Nanobody variants against a Mumia nuclear transport factor 2 family protein

The target is a nuclear transport factor 2 family protein from Mumia.

Target sequence: MVAKLVTWSVTLSAIAALSFVGGAGQGPADEPGESLERMLVAMANREYEDACRLTAQDGVPVDGDALTECVRTMRVYAEGLRPGAIQVLRQASVPDVPAKGTHVEIPGERIAGITQPFDEGFFELVRIDDRWYVVVTTS

Starting nanobody, numbered sequentially rather than by an antibody scheme: QLQLVESGGGLVQAGGSMRLSCAASRNIGFYVVGWHRQAPGKQRELVAKIEGDLIDYADSVKGRFTISRDNTKNTVYLQMNSLKVEDTAVYYCAARVFLTTDEYWGQGTQVTVSS

Predicted starting complex, target first:
């Protein structure tokens, strides 16, 4: 009698995979690096609404008309790049960043698994109701 | 490190036209690119912005200025028509990675509009 440990392992992996559907994260996290990582990965997967819900504008989480505009802008930007360029962000791994106060900056150069230009500049994040959002600038 | 070099500035009569160029050291299509200007004694102001295919203008230049991008030359242009004396300024090209807050800046090019 050969126990089907492989079947159990596959089943456990499937359950873990289903758990990771929620763990892939669609909402803002309680750590700034995790929120940034979620936003970048969502954009790479063309999940623009999910990515935009991880952003804040003028200290307010993006919603309503601002959400519609964020989605439009992000789609136009991401899909205007050469084929495959935005998909590099699927590999983004943002390190733990000490989160003192309500505002942090994460240098793009600290993000693992990505290439130019996304490893340049600074991402600003703000904490709102114990959740971290990527700051976007209107202009 | 992205490098930006402006060119095309100079002296022009009011009502005339001028085209500024912003040459980038690598693929400019990855960046949000803007033209800014600073007149003597004034704060620097955004004049035109291109973000993917989205284009936006300051009200003071709408209908007279056109921003465009040529990705094969890694260059962003500002076509300035119907120039006025108040358009006199140093014009700067600036670029940033989408959703970041810091910008790369060129050294600027002087535009002088004489009456």
């Amino acid at each position: 009698m050969v126990a089907k440990l492989v079947t159990w392992s596959v089943t456990l992996s499937a359950i873990a995979a289903l758990s990771f559907v929620g763990g892939a994260g669609q909402g803002p996290a309680d750590e700034p690096g995790e929120s940034l990582e979620r936003m970048l990965v969502a954009m790479a997967n063309r999940e623009y609404e999910d990515a935009c819900r991880l952003t804040a504008q003028d200290g307010v989480p993006v919603d309503g008309d601002a959400l519609t505009e964020c989605v439009r802008t992000m789609r136009v930007y991401a899909e205007g790049l050469r084929p495959g360029a935005i998909q590099v962000l699927r590999q983004a791994s943002v390190p733990d960043v000490p989160a003192k106060g309500t505002h942090v900056e994460i240098p793009g150069e600290r993000i693992a698994g990505i290439t130019q230009p996304f490893d340049e500049g600074f991402f600003e994040l703000v904490r709102i109701d114990d959740r971290w959002y990527v700051v976007v600038t209107t202009s | 490190q992205l490098q930006l070099v402006e060119s095309g500035g100079g002296l022009v009569q009011a009502g005339g036209s001028m085209r500024l160029s912003c040459a980038a050291s690598r693929n400019i299509g990855f960046y949000v690119v803007g033209w800014h200007r600073q007149a003597p004694g004034k704060q620097r102001e955004l004049v035109a912005k291109i973000e993917g295919d989205l284009i936006d203008y300051a009200d003071s230049v709408k209908g007279r200025f056109t921003i465009s991008r040529d990705n094969t030359k890694n260059t962003v242009y500002l076509q300035m028509n119907s120039l006025k004396v108040e358009d006199t300024a140093v014009y700067y090209c600036a670029a940033r990675v989408f959703l970041t807050t810091d910008e790369y800046w060129g050294q600027g090019t002087q535009v002088t509009v004489s009456s």

All structures and binding changes here are computed predictions, and none has been checked by experiment.

1. How is predicted binding affected by N27L and L99P together? Negatively. In the starting nanobody, Asn27 in CDR1 grazes target Arg82, and Leu99 in CDR3 rests against target Met39. The variant cannot be placed reliably on the target. Proline restricts the backbone and may distort CDR3, although either swap could be responsible. The starting sequence remains the working design.

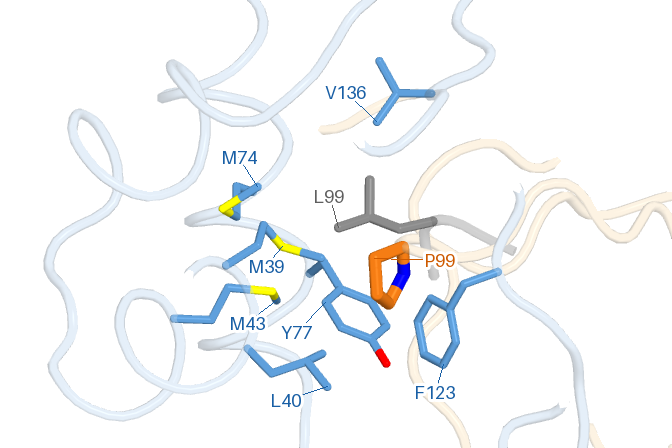
L99P is shown with the old side chain in gray, the new one in orange and target residues, including Met39, Met43 and Met74, in blue. The close-ups each come from a single predicted structure, whose polar contacts are dashed; only those that persist from model to model count as bonds in the text.

2. Would F30L make the binder better? Probably not; predicted binding looks unchanged. Phe30 in CDR1 lies against target Leu81, Ala85 and Pro117, and its backbone hydrogen-bonds to target Tyr77. Leucine keeps all of this except the Ala85 contact, suggesting that this hydrophobic patch does not require an aromatic ring. The swap is not kept.

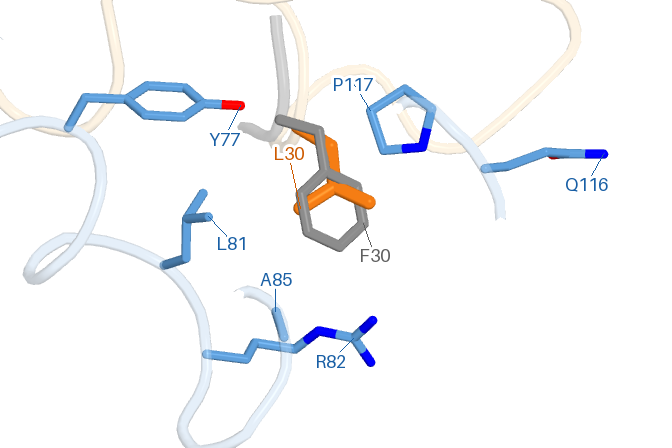
F30L is shown near target Tyr77, Leu81, Ala85 and Pro117.

3. How does Y31K look for binding? Poor; modelled binding deteriorates. Tyr31 in CDR1 leans on target Pro117 and hydrogen-bonds to target Glu120. Lysine could in principle pair with that glutamate, yet the variant has no dependable bound arrangement. A flexible, charged chain may be a poor substitute for a flat ring beside proline. The working design keeps Tyr31.

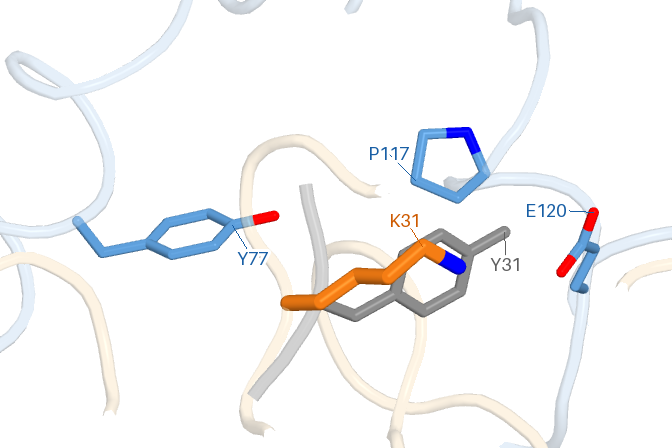
Y31K is laid onto the earlier design's pose, beside target Tyr77, Pro117 and Glu120.

4. Is the pair D53V and Y104H expected to enhance or reduce affinity? It is expected to do neither. In CDR2, Asp53 only brushes target Val76, whereas valine settles against it. In CDR3, Tyr104 hydrogen-bonds to target Glu120, whereas histidine finds no lasting partner. The gain and loss may cancel, or both may matter little. Neither swap is carried forward.

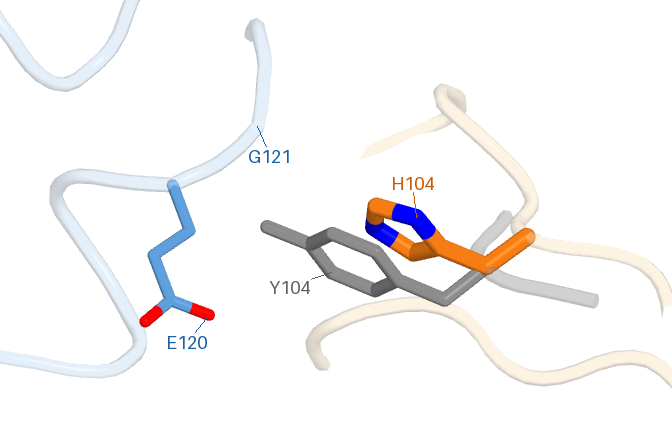
Y104H is shown with target Glu120 and Gly121.

5. What is the net effect on binding when the working design takes L54D? Essentially none is predicted. Leu54 in CDR2 lies along target Arg72, Thr73 and Val76, on a helix. Aspartate keeps the Val76 contact, leaves Thr73 and forms a salt bridge with Arg72. Charge pairing appears to make up for the lost packing without surpassing it, so the binder keeps Leu54.

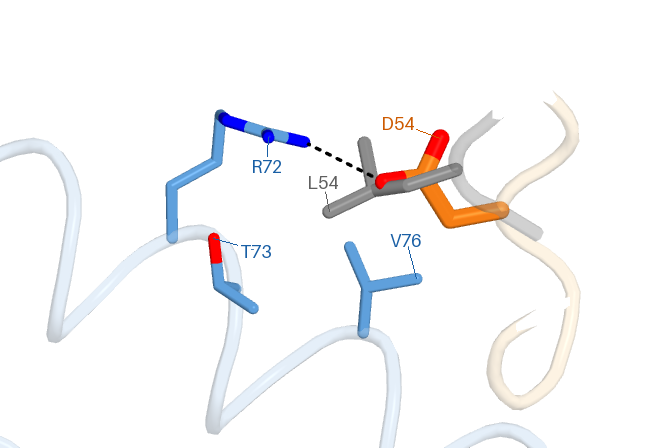
L54D is shown beside target Arg72, Thr73 and Val76.

6. Does F30I tend to improve or spoil binding? In the prediction it seems to do neither. The binder's Ile30 retains the backbone hydrogen bond to target Tyr77 and the contact with Pro117, but touches Gly80 instead of Leu81 and Ala85. CDR3 meanwhile gains contacts with target Tyr77, Phe118 and Val136, while its Phe98 leaves target Met43. Position 30 apparently tolerates several hydrophobic shapes. The working design is unchanged.

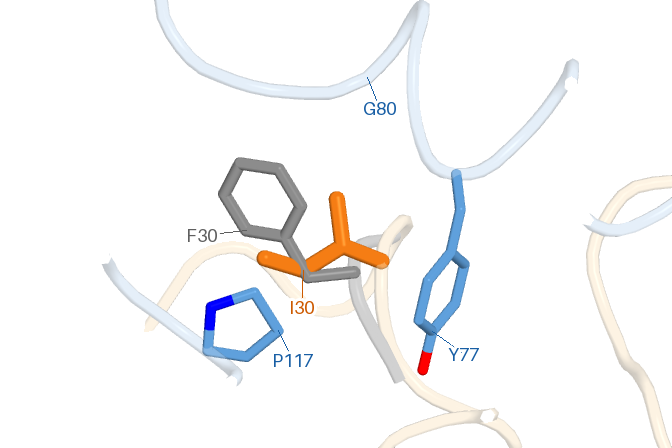
F30I is shown with the old binder laid onto the new pose, near target Tyr77, Gly80 and Pro117.

7. How is computed binding affected by K49S with F98I? Negatively. Lys49 in CDR2 makes only glancing contact with target Ser139, while Phe98 in CDR3 nestles among target Met43, Thr73, Met74 and Tyr77. No trustworthy complex emerges for the variant. A smaller, branched isoleucine plausibly fills that pocket less well, but its effect cannot be separated from the loss of lysine. Both swaps are dropped.

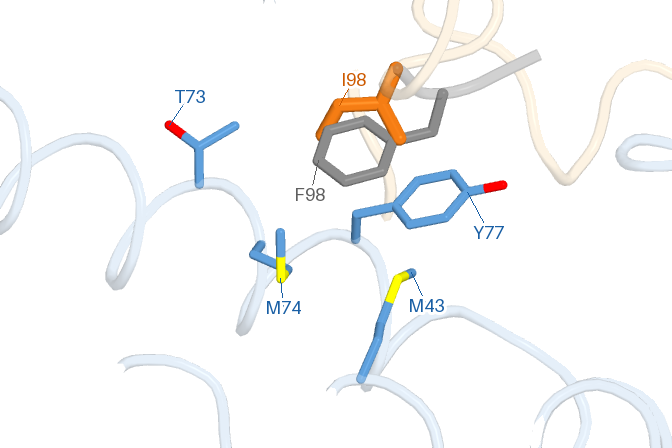
F98I is shown among target Met43, Thr73, Met74 and Tyr77.

8. Would F98W with T100S make the binder better? Probably not; predicted binding looks worse. Before these CDR3 swaps, Phe98 occupies its methionine-lined pocket and Thr100 contacts Phe122 and Phe123 on a target strand. Afterwards, the binder's placement is too uncertain to read contacts from. Tryptophan may be too bulky, or the strand may need the methyl group that serine lacks. Neither is kept.

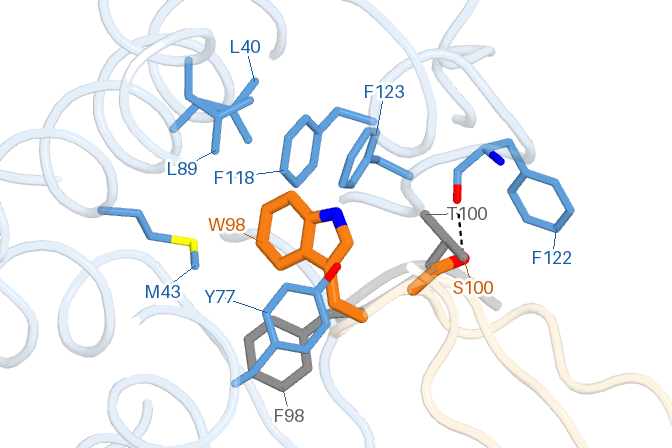
F98W and T100S are shown with target residues including Met43, Tyr77, Phe122 and Phe123.

9. How does F98Y look for binding? Very promising: predicted binding improves greatly. The binder's Tyr98 still sits against target Thr73, Met74 and Tyr77, though no longer against Met43. Elsewhere, binder Lys49 gains contact with target Ser139, and binder Leu99 with target Phe123. These shifts do not fully explain so large a gain. Tyrosine preserves the ring's shape, and its added hydroxyl may find a polar partner on the helix. This variant becomes the working design.

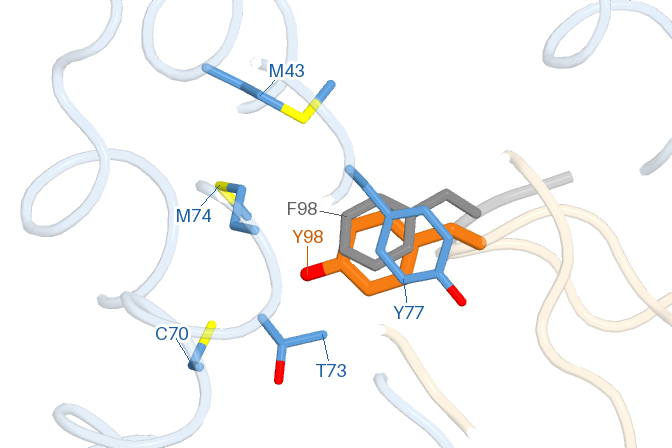
F98Y is shown among target Met43, Cys70, Thr73, Met74 and Tyr77.

10. Is F30I with K49Q expected to enhance or reduce affinity? It is expected to reduce it. Binder Ile30 keeps target Pro117, loses Leu81 and gains a backbone hydrogen bond to Tyr77. Binder Lys49 hydrogen-bonds to the backbone of target Thr138 and touches Ser139, whereas glutamine holds neither. Binder Glu51 also leaves target Thr73. Since F30I alone is neutral in the starting design, K49Q is the likelier cause, though the backgrounds differ. Both are set aside.

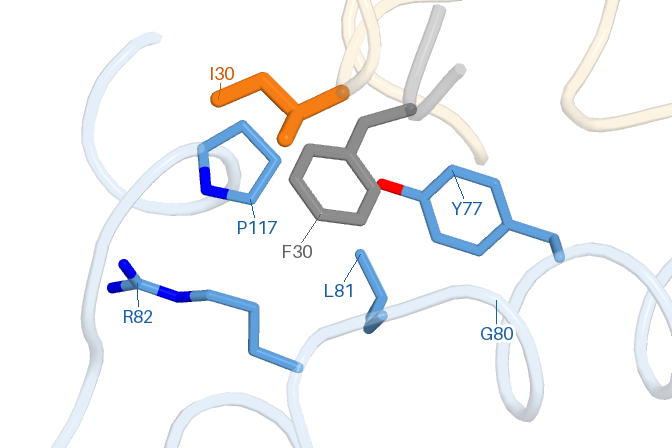
F30I is shown near target Tyr77, Gly80, Leu81 and Pro117.

11. What is the net effect of giving the working design V32Y? A net loss in predicted binding. Val32 in CDR1 just reaches target Tyr77, while the larger tyrosine makes no persistent contact and the binder shifts. CDR1 picks up contacts with target Gln116, Arg82 and Thr73, but its Phe30 leaves target Leu81 and Pro117, and its Tyr31 loses the hydrogen bond to target Glu120. The added bulk seems to displace the loop, so Val32 stays.

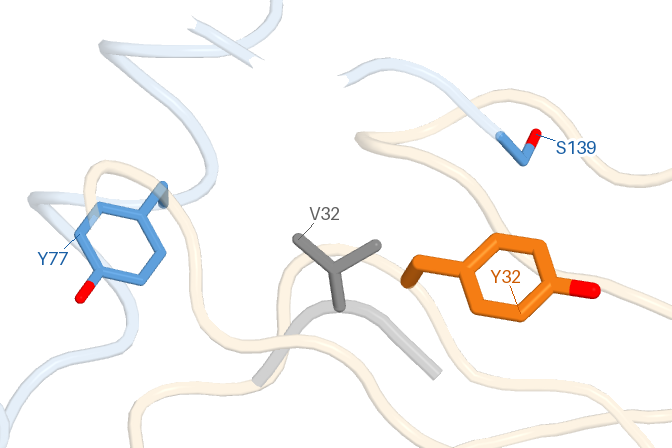
V32Y is shown with target Tyr77 and Ser139.

12. Do E51G and D102R together tend to improve or spoil binding? They are predicted to improve it greatly. In CDR2, Glu51 touches target Thr73, while glycine merely skims Tyr77. In CDR3, Arg102 keeps aspartate's contact with target Phe122 and adds a salt bridge to Glu105. CDR1 gains contacts with target Gln116 and Met43, while CDR3 loses some with Pro117, Phe118 and Phe123. A positive charge should suit this acidic neighborhood, but neither swap is tested alone. Both enter the working design.

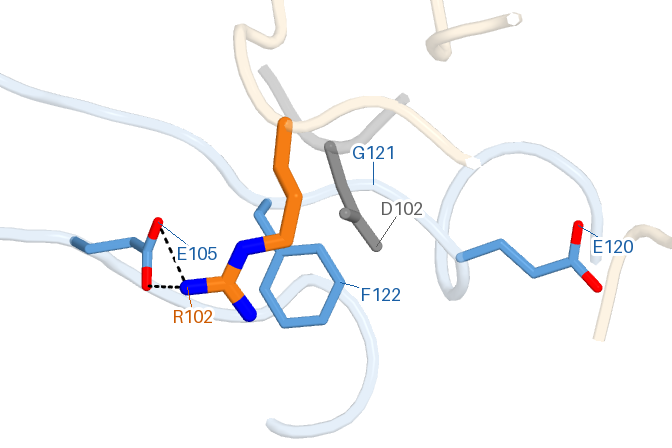
D102R is shown beside target Glu105, Glu120, Gly121 and Phe122.

13. How is modelled binding affected by R26L with T101Y? Very negatively. Arg26 in CDR1 forms a salt bridge with target Glu120 and both touches and hydrogen-bonds to Gln116; leucine loses all of this. Thr101 in CDR3 lightly touches target Phe122, Glu124, Val135 and Thr137, while tyrosine lies against Phe122 and pairs with it backbone to backbone. Binder Tyr98 also loses a hydrogen bond to the backbone of target Met74, and binder Leu99 parts from that methionine. The missing salt bridge, a displaced CDR3 or both may explain the drop. Neither swap is kept.

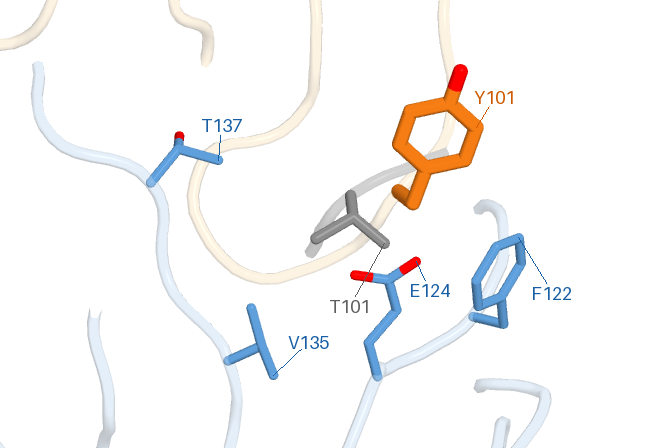
T101Y is shown with target Phe122, Glu124, Val135 and Thr137.

14. Would Y31F with D56T make the binder better? Probably not; computed binding looks unchanged. Binder Phe31 stays against target Pro117 but lacks the hydroxyl that bonds to Glu120. In CDR2, Asp56 has a faint contact with target Ser139, and threonine has no stable one. Taken with Y31K, this suggests that the ring matters more than its hydrogen bond. The working design stays as it is.

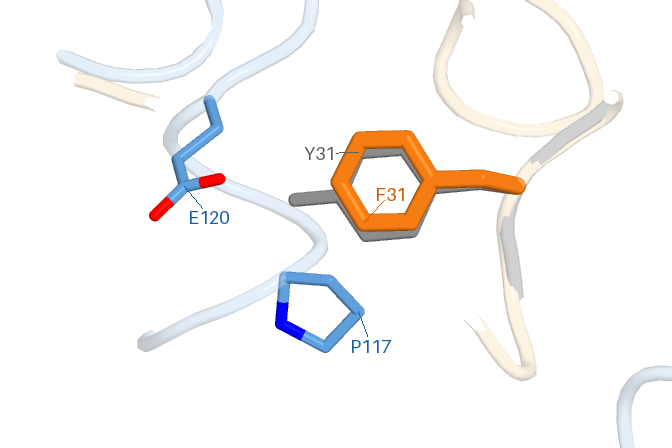
Y31F is shown beside target Pro117 and Glu120.

15. How do G51L and G52L look for binding? Promising: predicted binding improves. In CDR2, Gly51 scarcely meets target Tyr77, and Gly52 hydrogen-bonds to it through the backbone. Both leucines instead press against Tyr77, and Leu52 also reaches target Gly80. Binder Leu54 regains target Thr73 and Val76, and binder Phe30 regains its backbone bond to Tyr77, although CDR1 gives up target Gln116 and Met43. Fuller hydrophobic cover of the helix probably outweighs the losses, but each leucine's share is unknown. Both are kept.

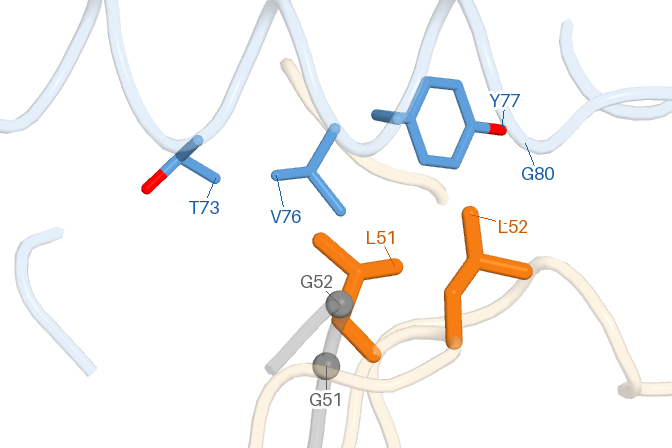
G51L and G52L are shown near target Thr73, Val76, Tyr77 and Gly80.

The best design overall is variant 15, which differs from the start by E51L, G52L, F98Y and D102R. It is predicted to bind far better than the start, with a confidently modelled interface.

Final sequence: QLQLVESGGGLVQAGGSMRLSCAASRNIGFYVVGWHRQAPGKQRELVAKILLDLIDYADSVKGRFTISRDNTKNTVYLQMNSLKVEDTAVYYCAARVYLTTREYWGQGTQVTVSS

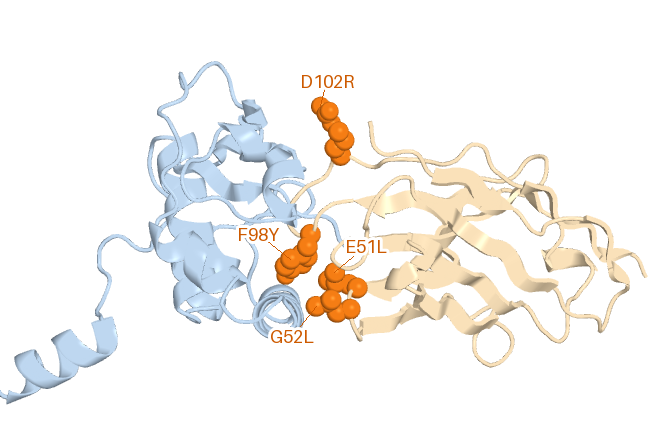
The final complex shows the target in pale blue and the binder in pale orange, with side chains that differ from the start as orange spheres.

Against this target, the predictions favor a hydrophobic center with charged partners around its edge. The clearest preference is for tyrosine at binder position 98, which in the final model lies against target Thr73, Met74 and Tyr77 and hydrogen-bonds to the Met74 backbone. Beside it, binder Leu99 meets target Met39, Met43 and Met74, while binder Val97 and Thr100 cover the stretch from target Pro117 to Phe123. Leucines at binder positions 51 and 52 are favored as a pair over target Tyr77.

At the edge, the favored designs pair binder Arg102 with target Glu105, binder Arg26 with target Glu120, and binder Lys49 with the target's Thr138 backbone, though each preference rests on combined swaps. The binder appears to need a ring at position 31, while position 30 accepts several hydrophobic side chains and position 54 accepts leucine or aspartate in the starting design. The predictions disfavor lysine at 31 and a bulky tyrosine at 32. Less certainly, because each comes with another swap, they also argue against isoleucine or tryptophan at 98, proline at 99 and tyrosine at 101.